Binder mutations at the surface of a class I cytochrome c

The target is a class I cytochrome c from the Bacteroidota/Chlorobiota group.

Target sequence: MKNTVLIITSGLILSLTLGVSQQNGEWKAPASADKITNPFIGNTTATVEGKKLYKQMCTVCHGNTGKGDGMGGMSLNPRPSNFTTEKFQSQTDGAIYWKLTEGRAPMASYRNILEEEQRWQLVNYMRTLKK

Starting binder: QSEEEREERERRIAQREFRLIQRAVRELKRRGLDEEAGQFGMGTLMLLMQNFPLPEEESRDMQRMLVRLILQ

The predicted pose of the binder on its target:
Amino acid sequence: MKNTVLIITSGLILSLTLGVSQQNGEWKAPASADKITNPFIGNTTATVEGKKLYKQMCTVCHGNTGKGDGMGGMSLNPRPSNFTTEKFQSQTDGAIYWKLTEGRAPMASYRNILEEEQRWQLVNYMRTLKK
Amino acid sequence: QSEEEREERERRIAQREFRLIQRAVRELKRRGLDEEAGQFGMGTLMLLMQNFPLPEEESRDMQRMLVRLILQ
Repeated sequence: MKNTVLIITSGLILSLTLGVSQQNGEWKAPASADKITNPFIGNTTATVEGKKLYKQMCTVCHGNTGKGDGMGGMSLNPRPSNFTTEKFQSQTDGAIYWKLTEGRAPMASYRNILEEEQRWQLVNYMRTLKK
Repeated sequence: QSEEEREERERRIAQREFRLIQRAVRELKRRGLDEEAGQFGMGTLMLLMQNFPLPEEESRDMQRMLVRLILQ
């Protein structure tokens, strides 16, 4: 038990040290991503499936309501996006899809992990999280 | 001890911990607790990777295998 607590503590110290060298740039999709058309616009089944995926895979970091306040994201730099904001919601569906596909550390790439349809289902659900 | 020996030991610990995570996820799914399996699996993998940094490809492989298990 002591070794487990010590390992966690050591990991926190190492994370803080590495955080000093983290990237600080704003995450922007390329302009070409704005041309990617969401094939599931208005599709409520896709939104329902997207909610299911979100609750299994995204909530731990982004939170149940998408505020970027999930427990698994508290030590991440940059912090998880807040999907409820106008800043996030003003992006095109294509830009959001591109970000899910490519990722940027610490946000994982879902290319070859989720199918294209599943990534669009998440985009649909994320739109419902606007305040 | 050398840096390589320490990294190798940490990698073996991380792989062992990953197998335990997979086992727990399978058990939660067997009991019909799919949402809990996903949240537990993703949360504990994030902690594992923060505590035991691995080469990028190995981290992606762990993520891929775990997501496939969660979504089965």

All structures and outcomes here are computed predictions, not measurements of binding.

Step 1 makes Q39L, M46W and F52V in the starting binder. On its second helix, Q39 hydrogen-bonds to the backbone of target K55 and M46 rests on target L76; F52, in a loop, has no steady contact. The variant ranks far worse and cannot be placed confidently on the target. Leucine's side chain cannot form hydrogen bonds, and tryptophan may be too bulky.

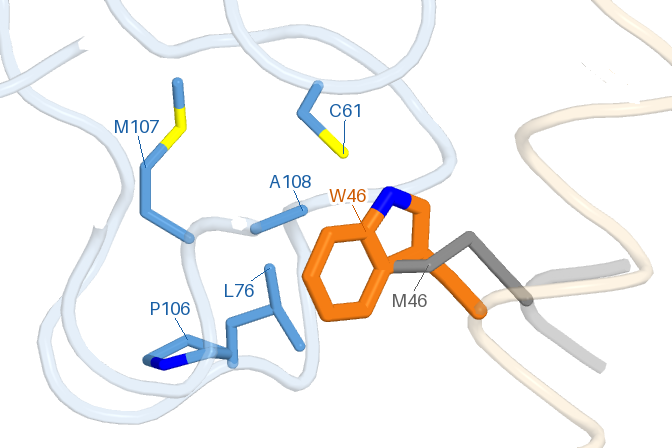
M46W near target C61, L76 and P106, with the old side chain gray, the new one orange and target residues blue. Only one of the repeated predictions is pictured each time, with dashes for its possible hydrogen bonds; the text follows the consensus of the predictions, so the two can differ.

Step 2 returns to the start with T44A, M46L, D61R and R64K. M46 touches target L76, and R64, on the third helix, touches target I113; the other two make no lasting contact. This design comes out far ahead in the prediction and becomes the incumbent, on which later mutations are made. L46 meets target G72 as well as L76, K64 adds target N112, and the backbone of binder I70 gains a hydrogen bond to target Q56. Compact leucine may fit better than flexible methionine, though no mutation is isolated.

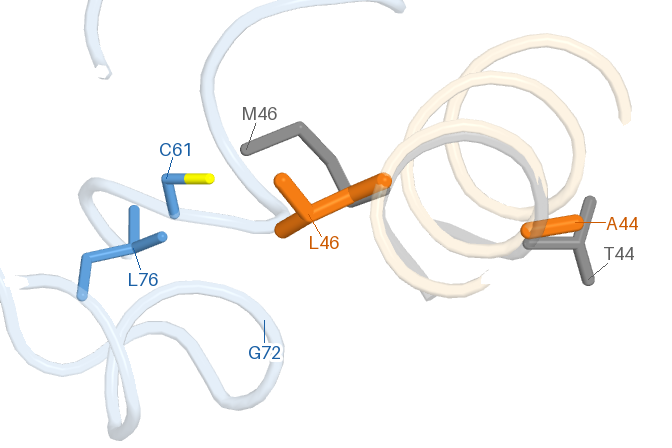
M46L and T44A with target C61, G72 and L76.

Step 3 combines L46Y, V67M, I70V and L71I. L46 lies on target G72 and L76, while the three third-helix residues together cover target L53, Q56, M57 and I113. The result ranks far worse. Y46 reaches target C61 and hydrogen-bonds to the P106 backbone, M67 spreads onto target A108 and Y110, and I71 exchanges target M57 for L114. Binder Q39, however, loses a backbone-to-backbone hydrogen bond with target Q56, suggesting that the new contacts come with a poorer seating of the helices.

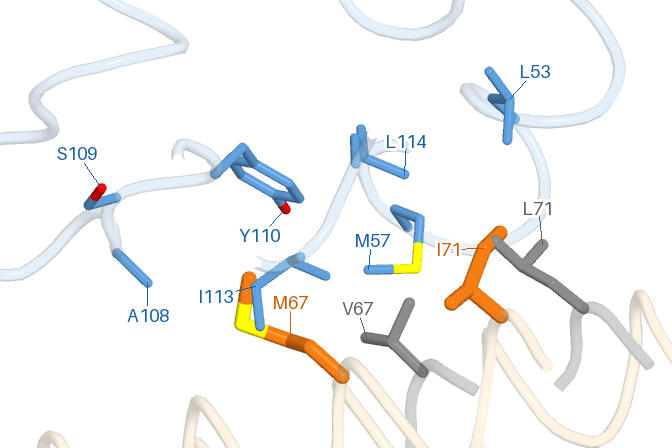
V67M and L71I among target L53, M57, Y110, I113 and L114.

Step 4 tries G38S, L46F, R68Q and L71V. G38 grazes target Q56, L46 meets target G72 and L76, L71 covers target L53 and M57, and R68 has no steady partner. The prediction puts the variant far behind, with no reliable pose. Enlarging one hydrophobic contact while shortening another may spoil the fit.

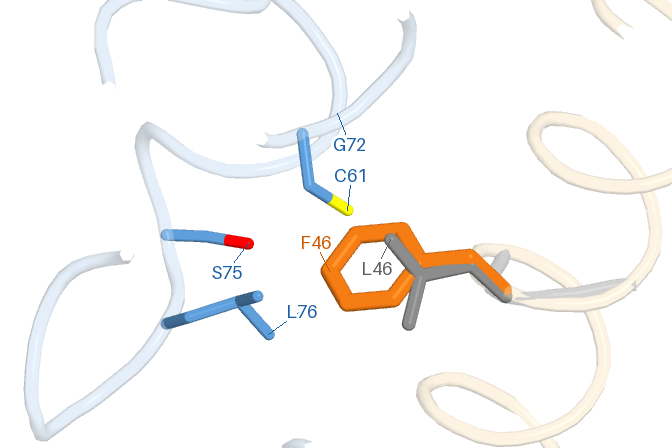
L46F laid onto the earlier design's pose, beside target C61, G72, S75 and L76.

In step 5 the mutations are G38Y, Q39L and K64H. G38 sits near target Q56, Q39 bonds to the target backbone at K55 and Q56, and K64 lies against target N112 and I113. The design ranks far worse, and its placement is uncertain. Loss of the glutamine amide is a plausible cause, as is crowding where tyrosine replaces glycine.

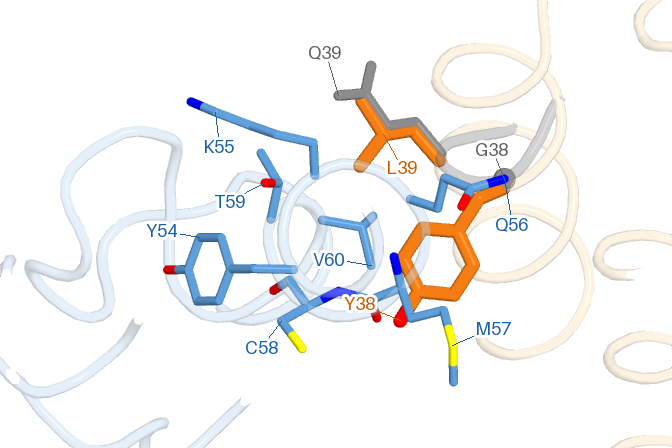
Q39L and G38Y laid onto the earlier design's pose, along target Y54 to V60.

Step 6 introduces Q15R, L46H and K64R. Q15, on the first helix, has no steady contact; L46 touches target G72 and L76, and K64 target N112 and I113. This set comes out far behind. H46 only brushes target C61 and P106, and R64 retains just I113. Polar histidine seems a poor substitute for leucine's nonpolar packing.

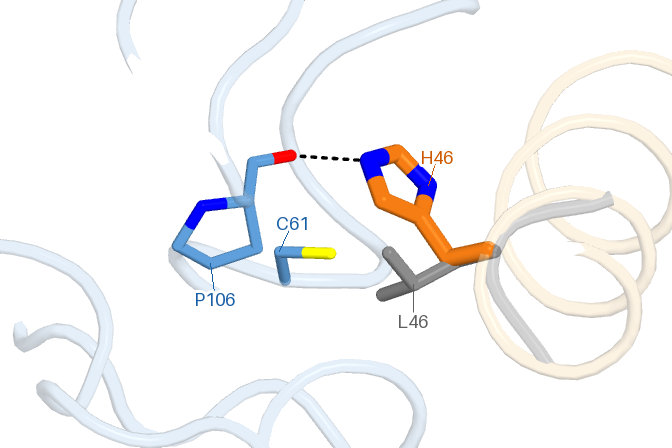
L46H near target C61 and P106, with the old binder laid onto the new pose.

Step 7 alters the third helix with E58D, Q63M and R68K. Only Q63 reaches the target, lightly, at A108 and I113. The variant ranks better and takes over as the incumbent. M63 settles against target I113, although binder L46 loses target L76. Putting a nonpolar chain in place of an amide beside isoleucine is a likely benefit, but the other mutations may contribute.

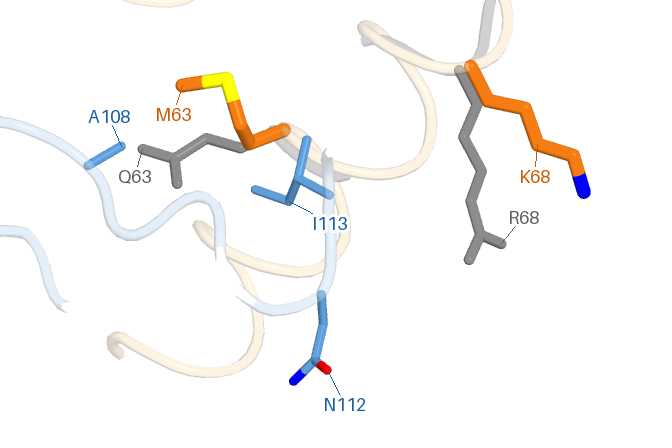
Q63M and R68K with target A108, N112 and I113.

Step 8 makes D34L, Q39Y and L71S. D34 skims target Q56, Q39 bonds to the target backbone at K55 and Q56, and L71 rests on target L53 and M57. The design falls far behind in the prediction, and no dependable complex emerges. Removing the amide and a hydrophobic contact together probably undermines both contacting helices.

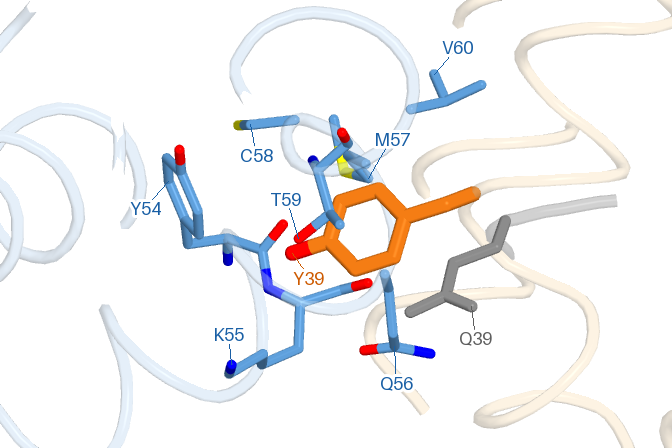
Q39Y laid onto the earlier design's pose, along target Y54 to V60.

Step 9 tests E10L, L20R, G41A and K64R. Of these, only K64 has a steady partner, target I113. The ranking is about level, and the incumbent stays. R64 keeps that contact, binder R60 bonds to the target S109 backbone, and binder M63 adds target A108 and Y110, while binder L71 loses target M57. Gains and losses may cancel, and either long basic side chain appears workable at 64.

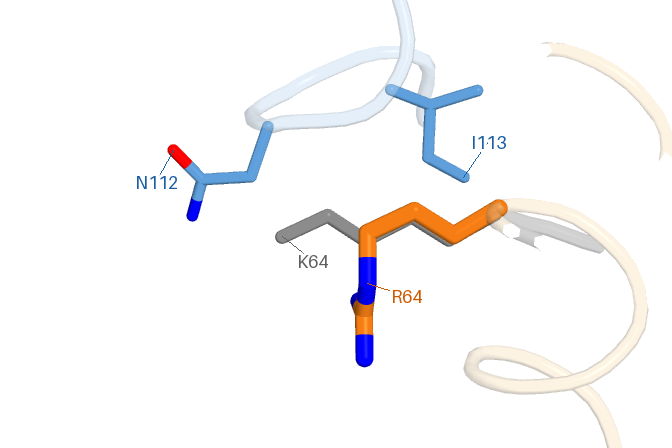
K64R beside target N112 and I113.

Step 10 brings E7R, E17Y, L46M and M63G. The first two positions lack steady contacts, whereas L46 touches target G72 and M63 target I113. The variant ranks far worse. M46 shifts to target C61 and L76, and G63 holds no contact. Glycine both removes a packing side chain and tends to destabilize helices, which may account for part of the loss.

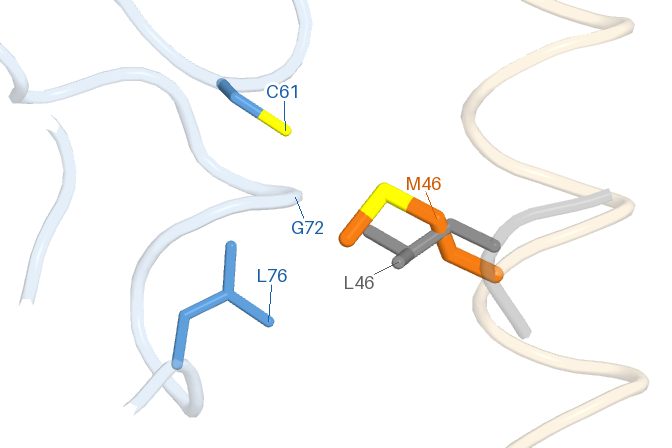
L46M with target C61, G72 and L76.

Step 11 pairs D34N with Q50K. At opposite ends of the second helix, D34 grazes target Q56 and Q50 hydrogen-bonds to target S75. The pair comes out behind. K50 still bonds to S75, and the N34 backbone now bonds to Q56, so the contacts do not explain the result.

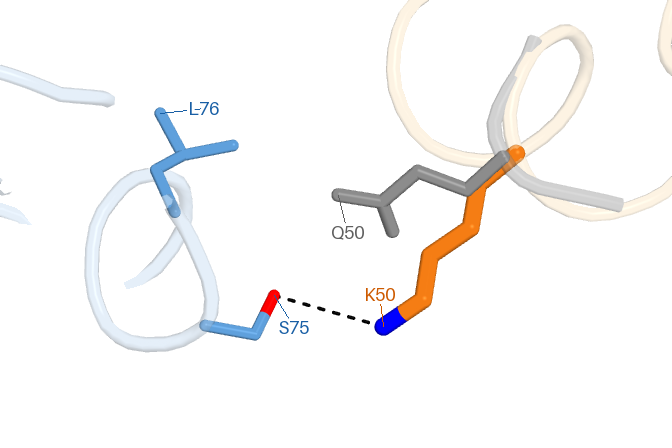
Q50K beside target S75 and L76.

Step 12 makes E7R in the first helix and F52Y in the loop, neither position being in steady contact with the target. The design ranks better and becomes the incumbent. The new residues also make no lasting contact, but binder R60 now hydrogen-bonds to the target backbone at S109 and R111. The benefit is presumably indirect, by a route the contacts do not reveal.

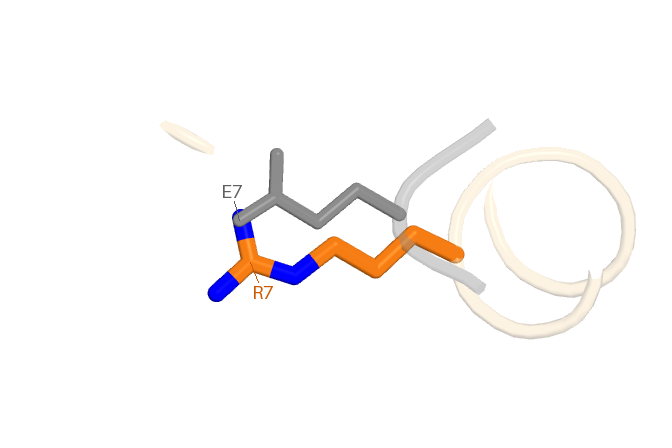
E7R, with no target residue close enough to be drawn.

Step 13 combines Q1M, R19P, M49L and R60F. Only R60 engages the target, through the backbone of S109 and R111. The prediction places this variant behind. F60 lies against target N112 and I113, but its ring cannot replace those hydrogen bonds. Their loss is a likely cost, and proline may also disturb the first helix.

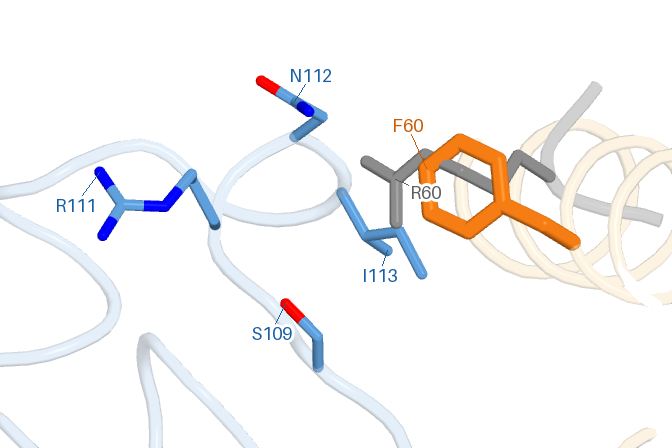
R60F with target S109, R111, N112 and I113.

Step 14 tries D34N, Q39L, R60T and V67W. In the incumbent, the D34 backbone bonds to target Q56, Q39 to target K55, Q56 and T59, and R60 to target S109 and R111; V67 touches target M57 and I113. The variant ranks far worse and has no trustworthy pose. Giving up the glutamine and arginine bonds while adding a large ring may be more than the interface tolerates.

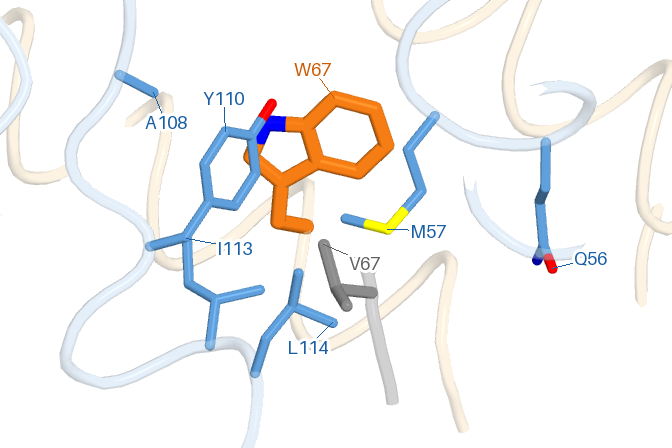
V67W among target Q56, M57, Y110 and I113.

In step 15 the mutations are Q1M, R9E, L46I and L48V. The only steady contact among them is L46 on target G72. The design comes out behind. I46 merely skims target C61, G72 and L76, and binder R60 loses both bonds to the target backbone. Isoleucine branches closer to the main chain than leucine, so shape may matter here as well as hydrophobicity.

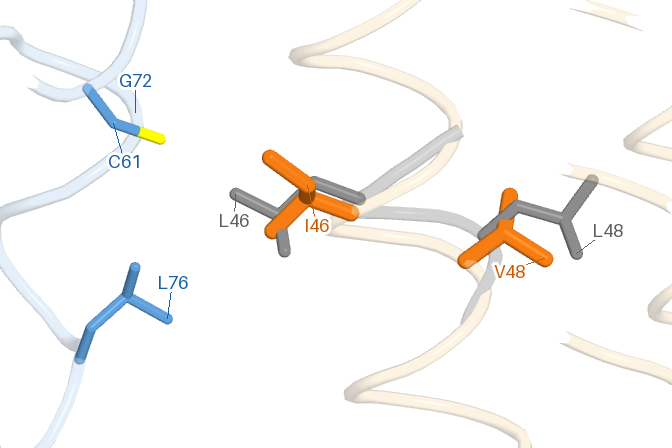
L46I and L48V with target C61, G72 and L76.

Step 16 pairs E35T with L46Y, replacing residues that lie against target K55 and G72, respectively. It ranks far worse, leaving the binder's position unresolved. A ring at 46 may again fit poorly, and threonine gives up glutamate's reach and negative charge beside the target lysine.

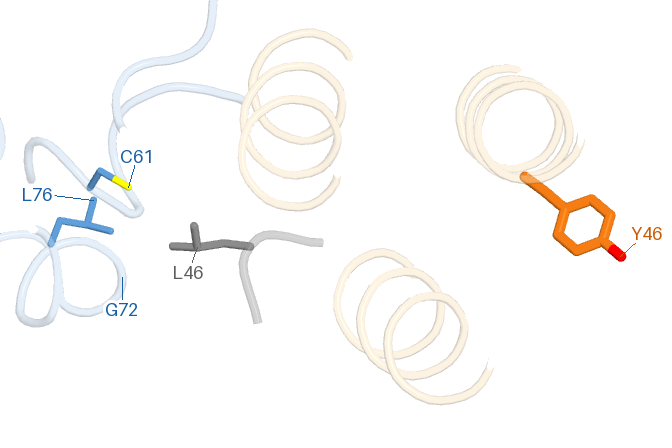
L46Y laid onto the earlier design's pose, near target C61, G72 and L76.

Step 17 makes D34L, L46F and V67L. The D34 backbone bonds to target Q56, L46 meets target G72, and V67 touches target M57 and I113. The variant comes out far behind, without a reliable docked arrangement. Positions 46 and 67 both remain hydrophobic, so added bulk is a plausible cause, although losing the aspartate could also matter.

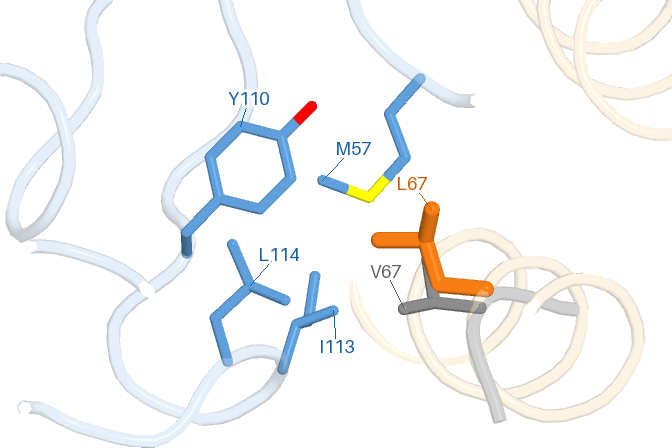
V67L beside target M57, Y110, I113 and L114.

Step 18 introduces E35V, M42A and R60I. E35 rests on target K55, M42 on target M57, and R60 bonds to target S109 and R111. The ranking is far worse, and no pose is predicted with confidence. All three replacements are shorter and probably fail to reach their former partners.

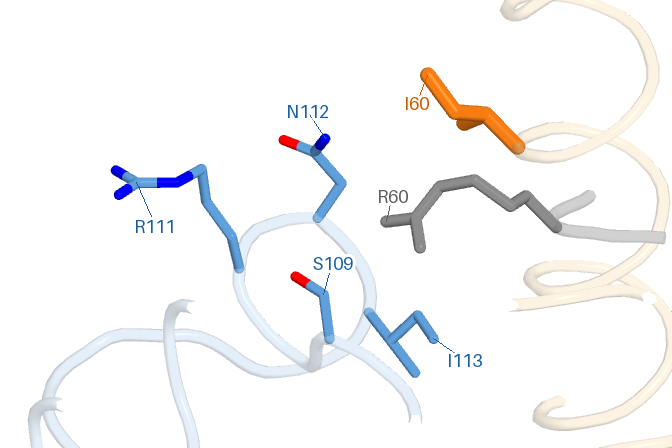
R60I with target S109, R111, N112 and I113.

Step 19 combines D34P, L46F, M63F and K64R. D34 bonds through its backbone to target Q56, L46 touches target G72, and M63 and K64 share target I113. This design lands far behind in the prediction. F63 adds target A108 and Y110, but P34 only grazes Q56, F46 scarcely meets target C61 and P106, and binder R60 loses both its hydrogen bonds. Broader packing at 63 apparently cannot offset these losses.

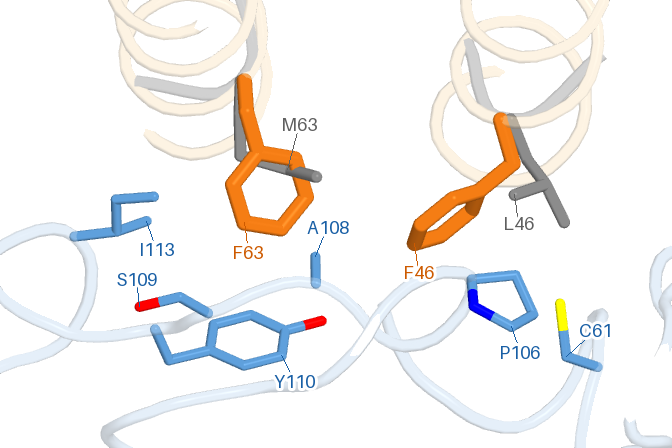
M63F and L46F near target C61, P106, A108, Y110 and I113, with the old binder laid onto the new pose.

The best design is the incumbent from step 12, carrying E7R, T44A, M46L, F52Y, E58D, D61R, Q63M, R64K and R68K. It ranks far better than the start, and its predicted interface is confident.

Final binder: QSEEERRERERRIAQREFRLIQRAVRELKRRGLDEEAGQFGMGALLLLMQNYPLPEEDSRRMMKMLVKLILQ

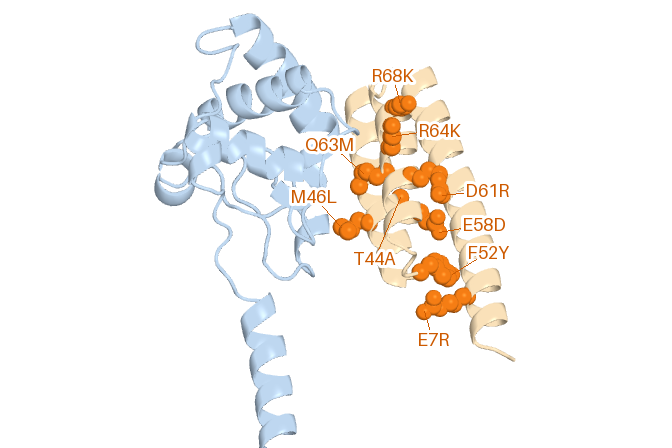
The whole final complex, with the target pale blue, the binder pale orange and side chains that differ from the start as orange spheres.

Against this target, the predictions favor two helices presenting moderately sized hydrophobic side chains, flanked by hydrogen bonds. Binder M42, V67 and L71 gather around target M57, with L71 also reaching target L53. Binder M63, K64 and V67 cover target I113, and L46 lies on target G72. Among polar residues, the favored choices are glutamine at 39, bonding to target K55, Q56 and T59, and arginine at 60, bonding to the target backbone at S109 and R111. Binder Q50 bonds to target S75, E35 rests on target K55, and the backbones of D34 and I70 bond to target Q56.

The predictions disfavor rings at binder position 46, where even methionine and isoleucine appear in designs that trail those with leucine. They also disfavor replacing Q39 or R60, enlarging V67, and shortening E35, M42, M63 or L71. Because mutations always come in groups, these preferences are inferences, best supported at 39 and 46. Overall, the predictions favor keeping the hydrogen bonds to the target backbone over trading them for more hydrophobic contact.